# Editing an antibody against ThiS

The target is the bacterial thiamine biosynthesis protein ThiS: MDNRRRIMNITLNGKEKEIAENTSVENLVNELKLKDTPIVAEISGKIIKPENYSSAILEEGNIVELIRFVGGG

The starting binder is an antibody Fv: VH: EVQLQQSGPELVKPGASVKMSCKASGYTFTRHNMHWVKQKPGQGLEWIGFINTKNGNTKYNEKFKGKATLTSDKSSSTAYMELSSLTSKDSAVYYCARGNTAEVWGAYWGQGTTLTVSS VL: DVLMTQTPLSLPVSLGDQASISCRSSQSQLLSIVLNDLEWYLQKPGQSPKLLIYKVSNRLSGVPDRFSGSGSGTDFTLKISRVEAEDLGVYYCFQSHGSQHTFGGGTKLEIK

This is the structural model for those sequences.
Amino acid sequence: MDNRRRIMNITLNGKEKEIAENTSVENLVNELKLKDTPIVAEISGKIIKPENYSSAILEEGNIVELIRFVGGG
Amino acid sequence: EVQLQQSGPELVKPGASVKMSCKASGYTFTRHNMHWVKQKPGQGLEWIGFINTKNGNTKYNEKFKGKATLTSDKSSSTAYMELSSLTSKDSAVYYCARGNTAEVWGAYWGQGTTLTVSS
Amino acid sequence: DVLMTQTPLSLPVSLGDQASISCRSSQSQLLSIVLNDLEWYLQKPGQSPKLLIYKVSNRLSGVPDRFSGSGSGTDFTLKISRVEAEDLGVYYCFQSHGSQHTFGGGTKLEIK
Repeated sequence: MDNRRRIMNITLNGKEKEIAENTSVENLVNELKLKDTPIVAEISGKIIKPENYSSAILEEGNIVELIRFVGGG
Repeated sequence: EVQLQQSGPELVKPGASVKMSCKASGYTFTRHNMHWVKQKPGQGLEWIGFINTKNGNTKYNEKFKGKATLTSDKSSSTAYMELSSLTSKDSAVYYCARGNTAEVWGAYWGQGTTLTVSS
Repeated sequence: DVLMTQTPLSLPVSLGDQASISCRSSQSQLLSIVLNDLEWYLQKPGQSPKLLIYKVSNRLSGVPDRFSGSGSGTDFTLKISRVEAEDLGVYYCFQSHGSQHTFGGGTKLEIK
């Protein structure tokens, strides 16, 4: 039985990541265990606000940047 | 076995363009991005950009926008880089390198293509 | 712009010595999932670069355990506990940060 999942390839902070079709930014943030971390999410130059994570669906070839600024060290 | 076979050396005149190739084998070509890297003689490595081999999307280092154009051909499992308006500063070895989904960047490299730009 | 500074530029050693190579990033690598992407490569004469270390400290399969990587934030180190002839060449650190993919300037490990 051929039950292949549809797989997309994104670039996450400069490295490849395979994700399932219809993966949201929320799904990605949860998978990376960043749910409770203050971050800035950017997709191909566009900032995605946390309230929009669940509706922001990733697409093939998206360039995703997850950035956390920490104070002085 | 993953292999990246690059096209042979190029000797060109200033002002010309050149298109070099990187033929992939040993894996599904469309599952991995292809990156390109420049190394001038006796100098370090500079990242040029990548192409998503599935949909053709590209990302370039700003330094190389307008200089390099990345394309690929799924049917031949080949990635290409074209360099335009060549000057002596473009003389270098150029590598292709396959991306990797195992959280590494450059596990597989081609053997390099030497470009010499001379008058 | 991210800059990667390697020191020393040249490291002459005798076989069997310990070698230590430094890499300093102009930006912090403190994000838990994205700051562990510092890599080390070895390029031998006439060859393409070969990956040794990924995510700061993980050896690629087949890399001898005399190689170790460490560091965090902006400061990273590659150590070779007992240098062998096959270890000679130029070492590069590498990171991806935002839209920038940056190699260090290189450190040549050579026999003194």

Antibody residues carry H: for the heavy chain or L: for the light chain, numbered sequentially along each rather than by an antibody scheme. Residues without a prefix belong to ThiS.

The site lies mostly on strands and loops. The heavy chain meets acidic Glu16, Glu18 and Glu60, along with Thr11 and Ile63. The light chain reaches Gly14, Glu65 and Ile67, and both chains touch Lys15. Every structure and binding outcome here comes from computation, and none has been measured. The starting design is the first lead.

## H:F50Y and L:S96R

H:Phe50, in CDR-H2, rests on Thr11 and Ile63, while L:Ser96, in CDR-L3, lies against Gly14. True or false: H:F50Y with L:S96R makes the antibody a weaker predicted binder.

True, and by a wide margin. The mutant has no reliable modelled pose. An added hydroxyl or a long arginine could crowd these close contacts, but the two effects cannot be separated.

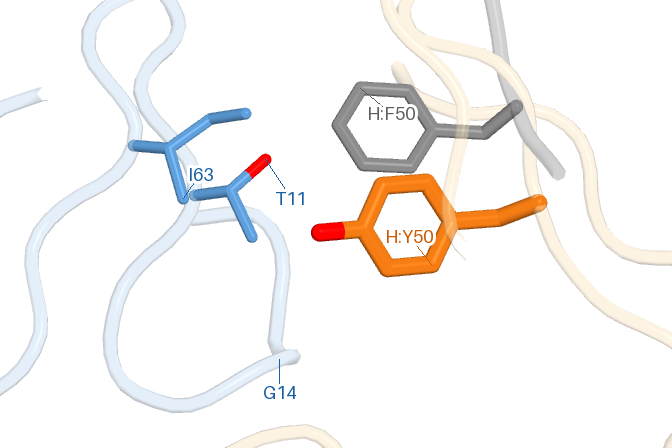
H:F50Y near Thr11, Gly14 and Ile63, with the old side chain gray, the new one orange and target residues blue. Here and below, any dashes link polar atoms that lie close in one sampled model; the discussion ignores those that don't recur across predictions.

## H:F50N, H:K59E and H:V104K

H:Phe50 and H:Lys59 both lean on Ile63, and H:Val104, in CDR-H3, grazes Lys15. Would these edits likely compromise the hold on ThiS?

Yes, the predicted hold is far poorer, with no dependable placement. Asparagine gives up the aromatic surface, and the new charges may be repelled by the acidic site and by Lys15, respectively.

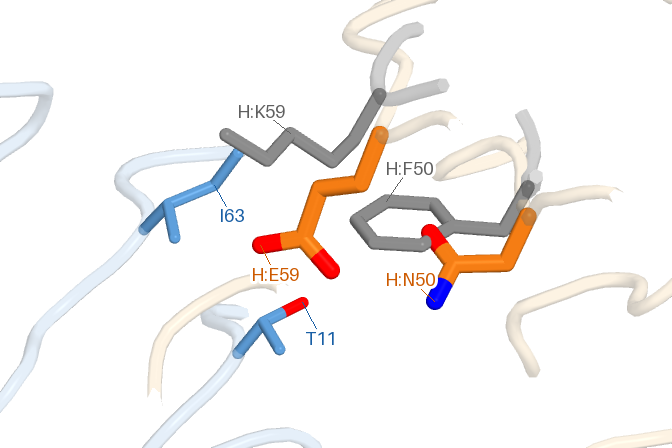
H:F50N and H:K59E overlaid on the earlier design's pose, with Thr11 and Ile63.

## H:N33R, H:K59H, H:G99A and L:S96G

H:Asn33, in CDR-H1, hydrogen-bonds to Thr11 and makes a backbone hydrogen bond with Glu16, which H:Gly99 brushes. H:Lys59 touches Ile63, and L:Ser96 touches Gly14. Is this mutant a predicted improvement over the current lead?

No, it is a long step backward, and its pose is unresolved. Arginine may be too large for the space asparagine fills, though any of the edits could contribute.

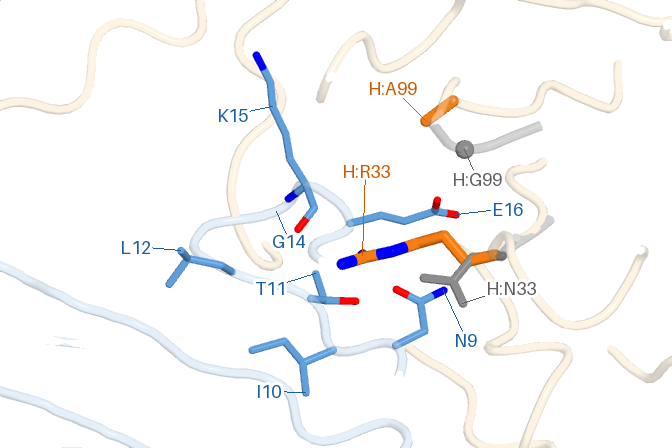
H:N33R and H:G99A overlaid on the earlier design's pose, with target residues Asn9 to Leu12 and Gly14 to Glu16.

## H:F50S and L:D37T

H:Phe50 covers Thr11 and Ile63, and L:Asp37, in CDR-L1, sits against Lys15. In what direction, if any, would these edits move predicted binding?

Sharply downward, leaving no credible complex. Losing an aromatic contact and a negative charge beside Lys15 offers two plausible causes.

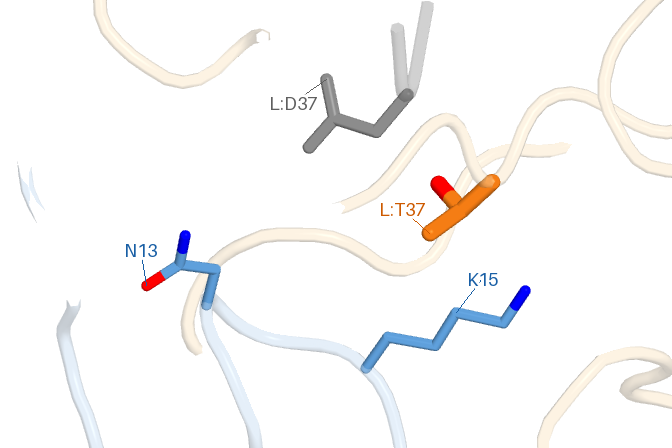
L:D37T beside Asn13 and Lys15.

## H:K54Y and H:N100Y

H:Lys54, in CDR-H2, forms a salt bridge with Glu60 and a hydrogen bond to the Ile7 backbone. H:Asn100, in CDR-H3, only skims Glu16. True or false: these two tyrosines weaken predicted binding.

False, it strengthens, and the mutant becomes the current lead. H:Tyr54 lies against Glu60 without the lysine's bonds, and H:Tyr100 still only skims Glu16. Elsewhere, H:Ala102 gains a backbone-to-backbone hydrogen bond with Glu16, H:His32 presses on Glu16 and L:Ile33 meets Leu66, while L:Leu31 leaves Ile67. The benefit may come from this resettling, since the tyrosines' own contacts do not explain it.

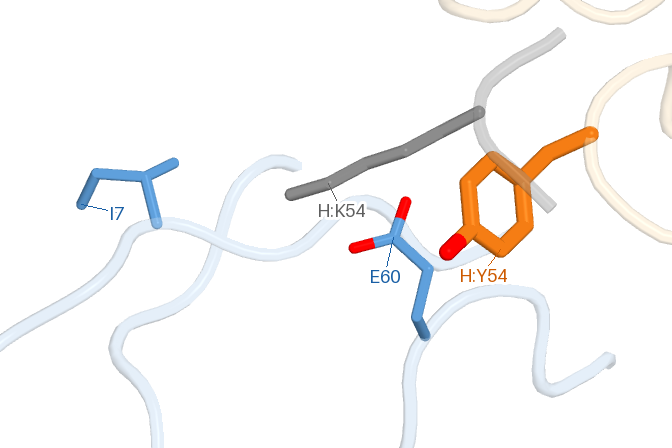
H:K54Y with Ile7 and Glu60.

## H:N33L and L:I33L

H:Asn33 hydrogen-bonds to Thr11 and Glu16. L:Ile33, in CDR-L1, nestles against Leu34, Leu66, Ile67 and Arg68. Would leucine at both positions likely compromise the hold?

Yes, severely, and the prediction finds no trustworthy pose. Leucine cannot supply asparagine's side-chain hydrogen bond, and its branching may fit the light-chain contact less well than isoleucine's.

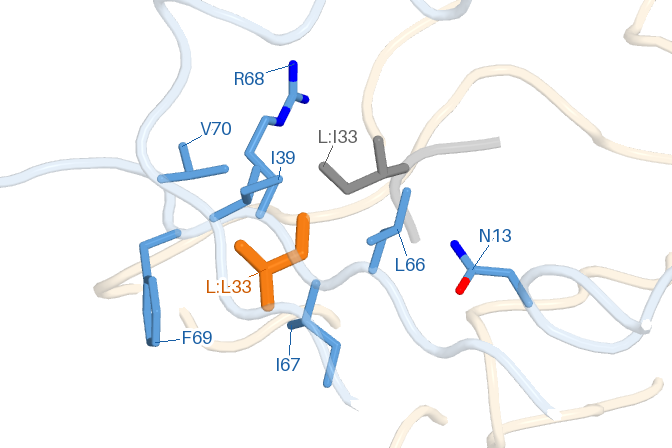
L:I33L overlaid on the earlier design's pose, with Asn13, Ile39 and Leu66 to Val70.

## H:N57D, L:L35V, L:G98S and L:S99D

L:Ser99, in CDR-L3, hydrogen-bonds to Glu65 through both backbone and side chain. The other contacts are faint: H:Asn57 with Gly61 and Ile63, L:Leu35 with Asn13, and L:Gly98 with Asn13, Gly14 and Glu65. Does this mutant improve on the current lead?

No, it is predicted to be far worse and cannot be placed with certainty. An aspartate facing Glu65 is a likely liability, as it replaces a hydrogen-bond donor with a like charge.

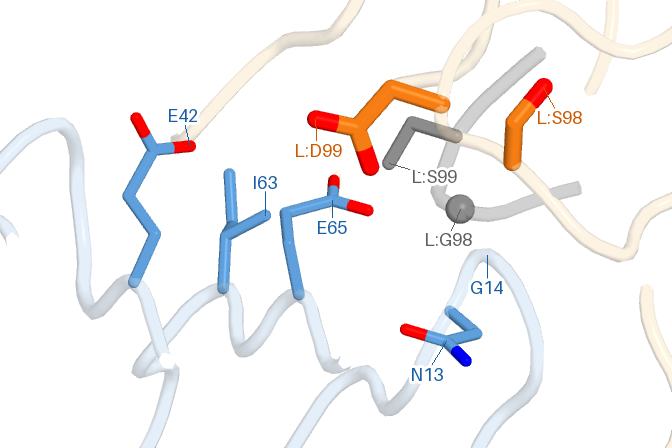
L:S99D and L:G98S overlaid on the earlier design's pose, with Asn13, Gly14, Glu42, Ile63 and Glu65.

## H:N52A, L:S32Q and L:S99L

In the current lead, H:Asn52 of CDR-H2 just reaches Gly61, L:Ser32 has no lasting contact, and L:Ser99 bonds to Glu65. Which way, if any, would these edits move predicted binding?

Steeply downward, with no settled pose. Leucine, like aspartate, removes the hydroxyl that serves Glu65, which may link this result to the previous one.

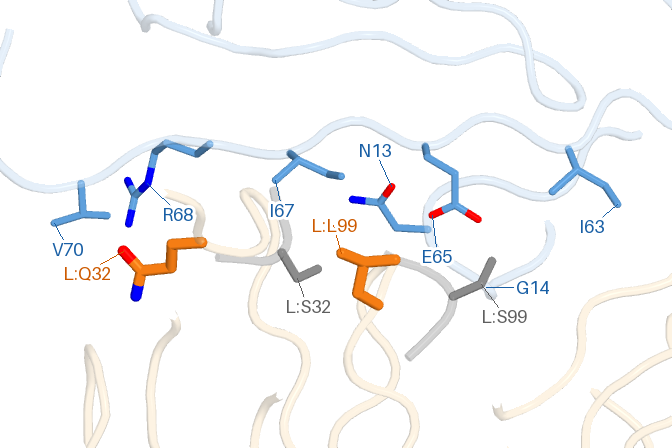
L:S99L and L:S32Q overlaid on the earlier design's pose, with Asn13, Gly14, Ile63, Glu65, Ile67, Arg68 and Val70.

## H:N52L, L:L31I, L:I33V and L:S96R

L:Leu31 rests on Val70, and L:Ile33 on Leu34 and Leu66 to Arg68. H:Asn52 grazes Gly61, and L:Ser96 grazes Asn13 and Lys15. True or false: this mutant is a weaker predicted binder.

True, much weaker, and no convincing pose emerges. Valine may underfill the isoleucine's niche, while arginine brings bulk and positive charge close to Lys15. Neither is tested alone.

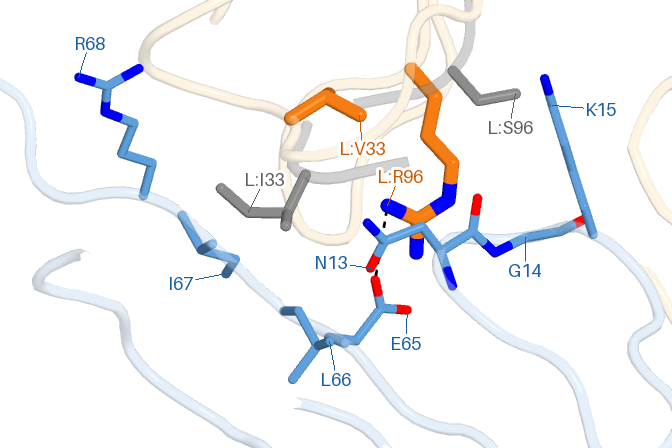
L:I33V and L:S96R with Asn13 to Lys15 and Glu65 to Arg68.

## H:H32K and L:L35A

H:His32, in CDR-H1, lies against Glu16 and hydrogen-bonds to it. L:Leu35 brushes Asn13. Would these edits likely loosen the hold?

Yes, the predicted hold weakens. H:Lys32 does form a salt bridge with Glu16, and H:Asn55 gains a hydrogen bond to the Glu60 backbone. However, L:Ala35 has no persistent contact and L:Ile33 slips off Ile67. The new charge pair apparently fails to offset the lost histidine bond or light-chain packing.

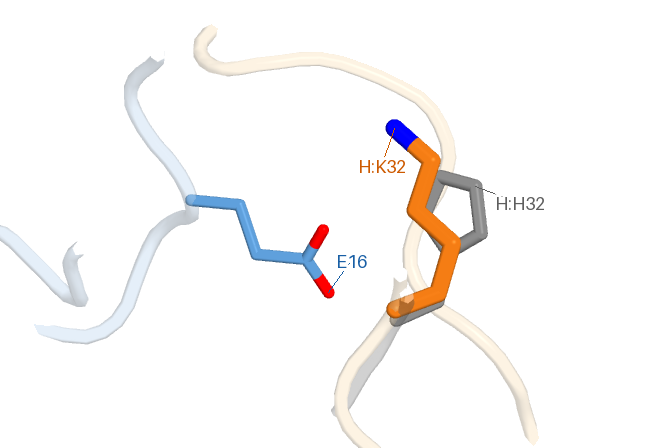
H:H32K beside Glu16.

## H:N52Y, L:L31Q and L:G98P

H:Asn52 hardly reaches Gly61, L:Leu31 sits on Val70, and L:Gly98 skims Asn13, Gly14 and Glu65. Is this mutant a predicted improvement over the current lead?

Yes, and all three edits carry forward. H:Tyr52 hydrogen-bonds to Asn9 and Glu60 and lies against them and Gly61. L:Gln31 keeps Val70 and adds a backbone-to-backbone bond with Arg68, while L:Pro98 meets Glu65 and Ile67.

Nearby, H:Asn55 and H:Asn57 bond to the backbones of Glu60 and Gly61, and H:Lys59 touches Ile63, although L:Ser99 loses its backbone bond to Glu65. The broader contact probably explains the gain, with no single edit isolated.

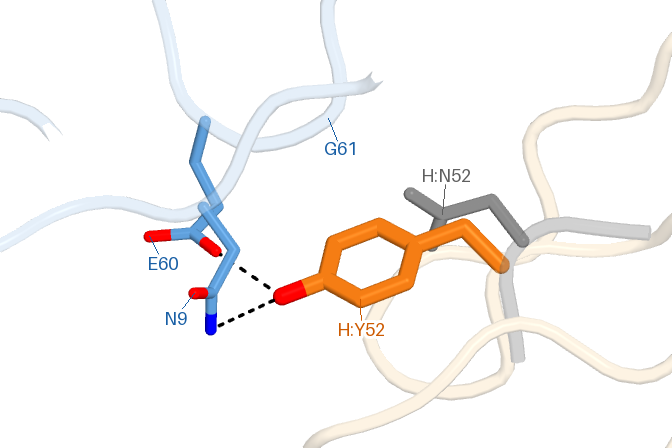
H:N52Y with Asn9, Glu60 and Gly61.

## H:T101N, L:L35I, L:S96A and L:P98G

L:Pro98 rests on Glu65 and Ile67. H:Thr101, in CDR-H3, brushes Glu16, L:Ser96 brushes Asn13 to Lys15, and L:Leu35 now lacks a regular partner. In what direction, if any, would predicted binding move?

Upward, making this mutant the current lead. L:Ala96 settles against Gly14 and Lys15, perhaps because a methyl group suits that tight space. H:Asn101 and L:Gly98 make only light contacts, and L:Ile35 makes no steady one. The proline's packing thus appears dispensable.

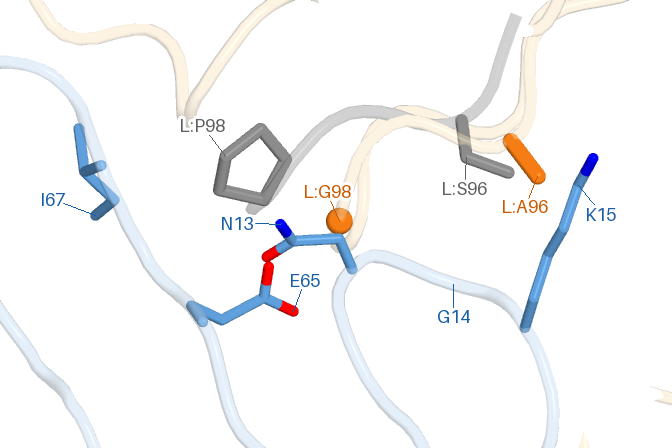
L:P98G and L:S96A with Asn13 to Lys15, Glu65 and Ile67.

## H:Y54K and L:H101L

H:Tyr54 lies against Glu60. L:His101, in CDR-L3, touches Gly14 and hydrogen-bonds to its backbone. True or false: these edits weaken predicted binding.

False, it strengthens, and both edits join the current lead. H:Lys54 restores the salt bridge with Glu60, a plausible source of the gain. L:Leu101 only grazes Gly14, and L:Ala96 loses its packing there, while L:Gln31 settles onto Val70. The earlier gain with H:Tyr54 may therefore have owed more to its companion, H:Tyr100.

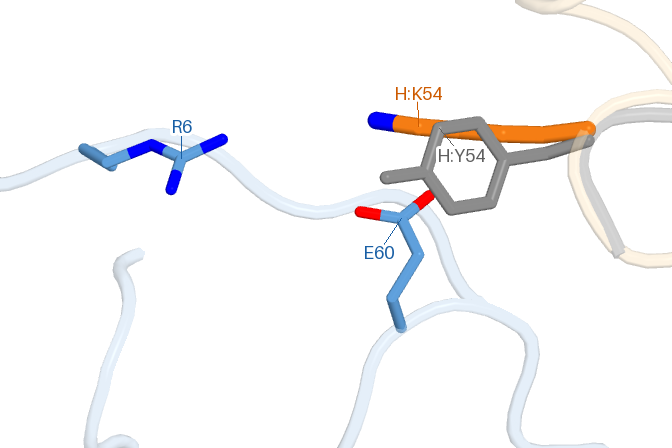
H:Y54K with Arg6 and Glu60.

## H:Y52F, H:Y100N, H:A102G and L:L101N

H:Tyr52 hydrogen-bonds to Asn9 and Glu60, and H:Ala102 pairs with the Glu16 backbone. H:Tyr100 skims Glu16, and L:Leu101 skims Gly14. Would these edits likely compromise the hold?

Yes, the predicted loss is large. H:Phe52 keeps the ring's packing but lacks its hydrogen bonds, L:Asn101 drifts out of contact, and L:Ser99 loses its side-chain bond to Glu65. H:Asn100 and H:Gly102 retain their predecessors' contacts. New contacts from H:Asn101 to Glu18 and L:Asp37 to Lys15 do not compensate. The missing tyrosine hydroxyl at position 52 is a reasonable suspect, though a looser CDR-H3 could also matter.

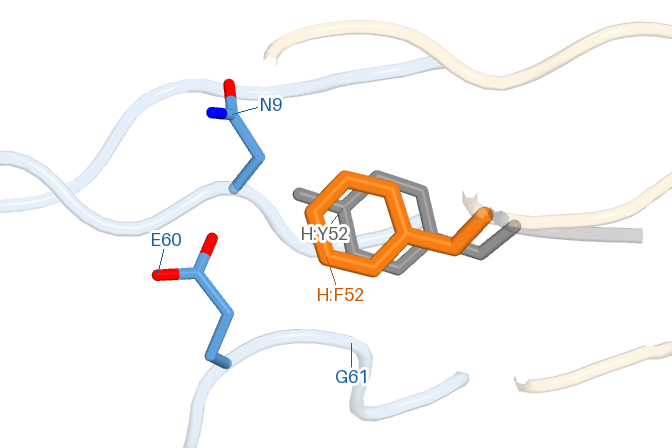
H:Y52F with Asn9, Glu60 and Gly61.

## H:K54Y, H:N101T and L:G98P

H:Lys54 pairs with Glu60, H:Asn101 grazes Lys15 and Glu16, and L:Gly98 grazes Asn13, Gly14 and Glu65. Is this mutant a predicted improvement over the current lead?

No, it falls far behind. H:Tyr54 touches Glu60 without a salt bridge, H:Thr101 brushes only Glu16, and L:Pro98 meets Asn13 and Ile67. Hydrogen bonds from the H:Glu103 backbone to Lys15 and from L:Ser99 to Glu65 disappear. All three residues belonged to an earlier lead, so their value probably depends on their neighbours.

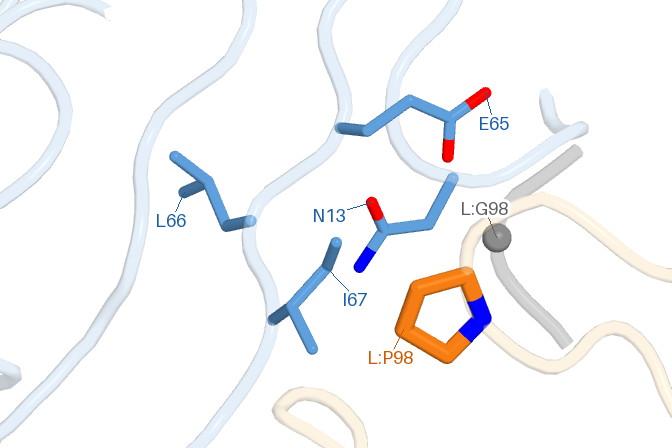
L:G98P with Asn13 and Glu65 to Ile67.

## H:R31H, H:H32D and H:N101D

H:Arg31, in CDR-H1, forms a salt bridge with Glu18, H:His32 bonds to Glu16, and H:Asn101 lightly touches Lys15 and Glu16. Which way, if any, would predicted binding move?

Far downward, with no reliable pose. Removing arginine and adding two aspartates probably sets up repulsion with Glu16 and Glu18.

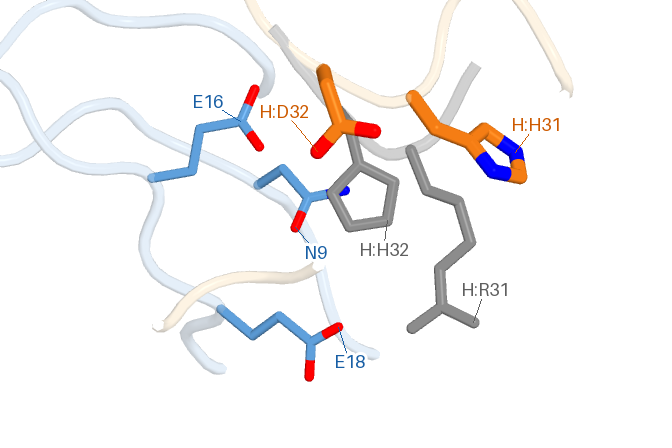
H:R31H and H:H32D with Asn9, Glu16 and Glu18.

## The final design

The best design overall is the lead produced by H:Y54K and L:H101L: VH: EVQLQQSGPELVKPGASVKMSCKASGYTFTRHNMHWVKQKPGQGLEWIGFIYTKNGNTKYNEKFKGKATLTSDKSSSTAYMELSSLTSKDSAVYYCARGYNAEVWGAYWGQGTTLTVSS VL: DVLMTQTPLSLPVSLGDQASISCRSSQSQLQSIVINDLEWYLQKPGQSPKLLIYKVSNRLSGVPDRFSGSGSGTDFTLKISRVEAEDLGVYYCFQAHGSQLTFGGGTKLEIK

It differs from the start by H:N52Y, H:N100Y, H:T101N, L:L31Q, L:L35I, L:S96A and L:H101L. Its predicted binding is far better, and its interface is modelled with confidence.

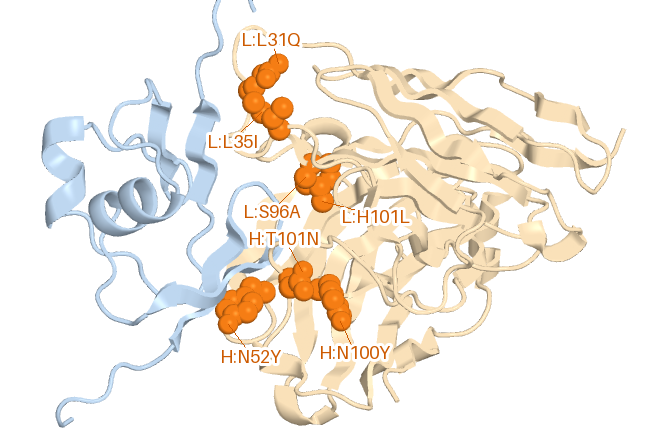
The whole final complex, with ThiS pale blue, the antibody pale orange and side chains that differ from the start as orange spheres.

## What ThiS wants from a binder

Every mutant combines edits, so these preferences are inferences. The predictions favor complementary charges: H:Arg31 at Glu18, H:Lys54 at Glu60, and L:Asp37 and L:Glu39 at Lys15. They also favor well-placed hydrogen bonds, from H:His32 to Glu16, H:Asn33 to Thr11, H:Tyr52 to Asn9 and Glu60, and L:Ser99 to Glu65.

The favored nonpolar contacts are H:Phe50 on Thr11 and Ile63, L:Ile33 on Leu34 and Leu66, and L:Leu30 on Phe69. A small side chain such as alanine appears to suit L:96. Backbone pairing completes the interface, joining H:Ala102 to Glu16, L:Gln31 to Arg68 and L:Ile33 to Leu66.

The predictions argue against acidic side chains facing the target's glutamates, arginine at H:33 or L:96, and losing the hydroxyls of H:Tyr52 or L:Ser99. Even conservative replacements of H:Phe50 or L:Ile33 appear only in mutants predicted to bind far worse.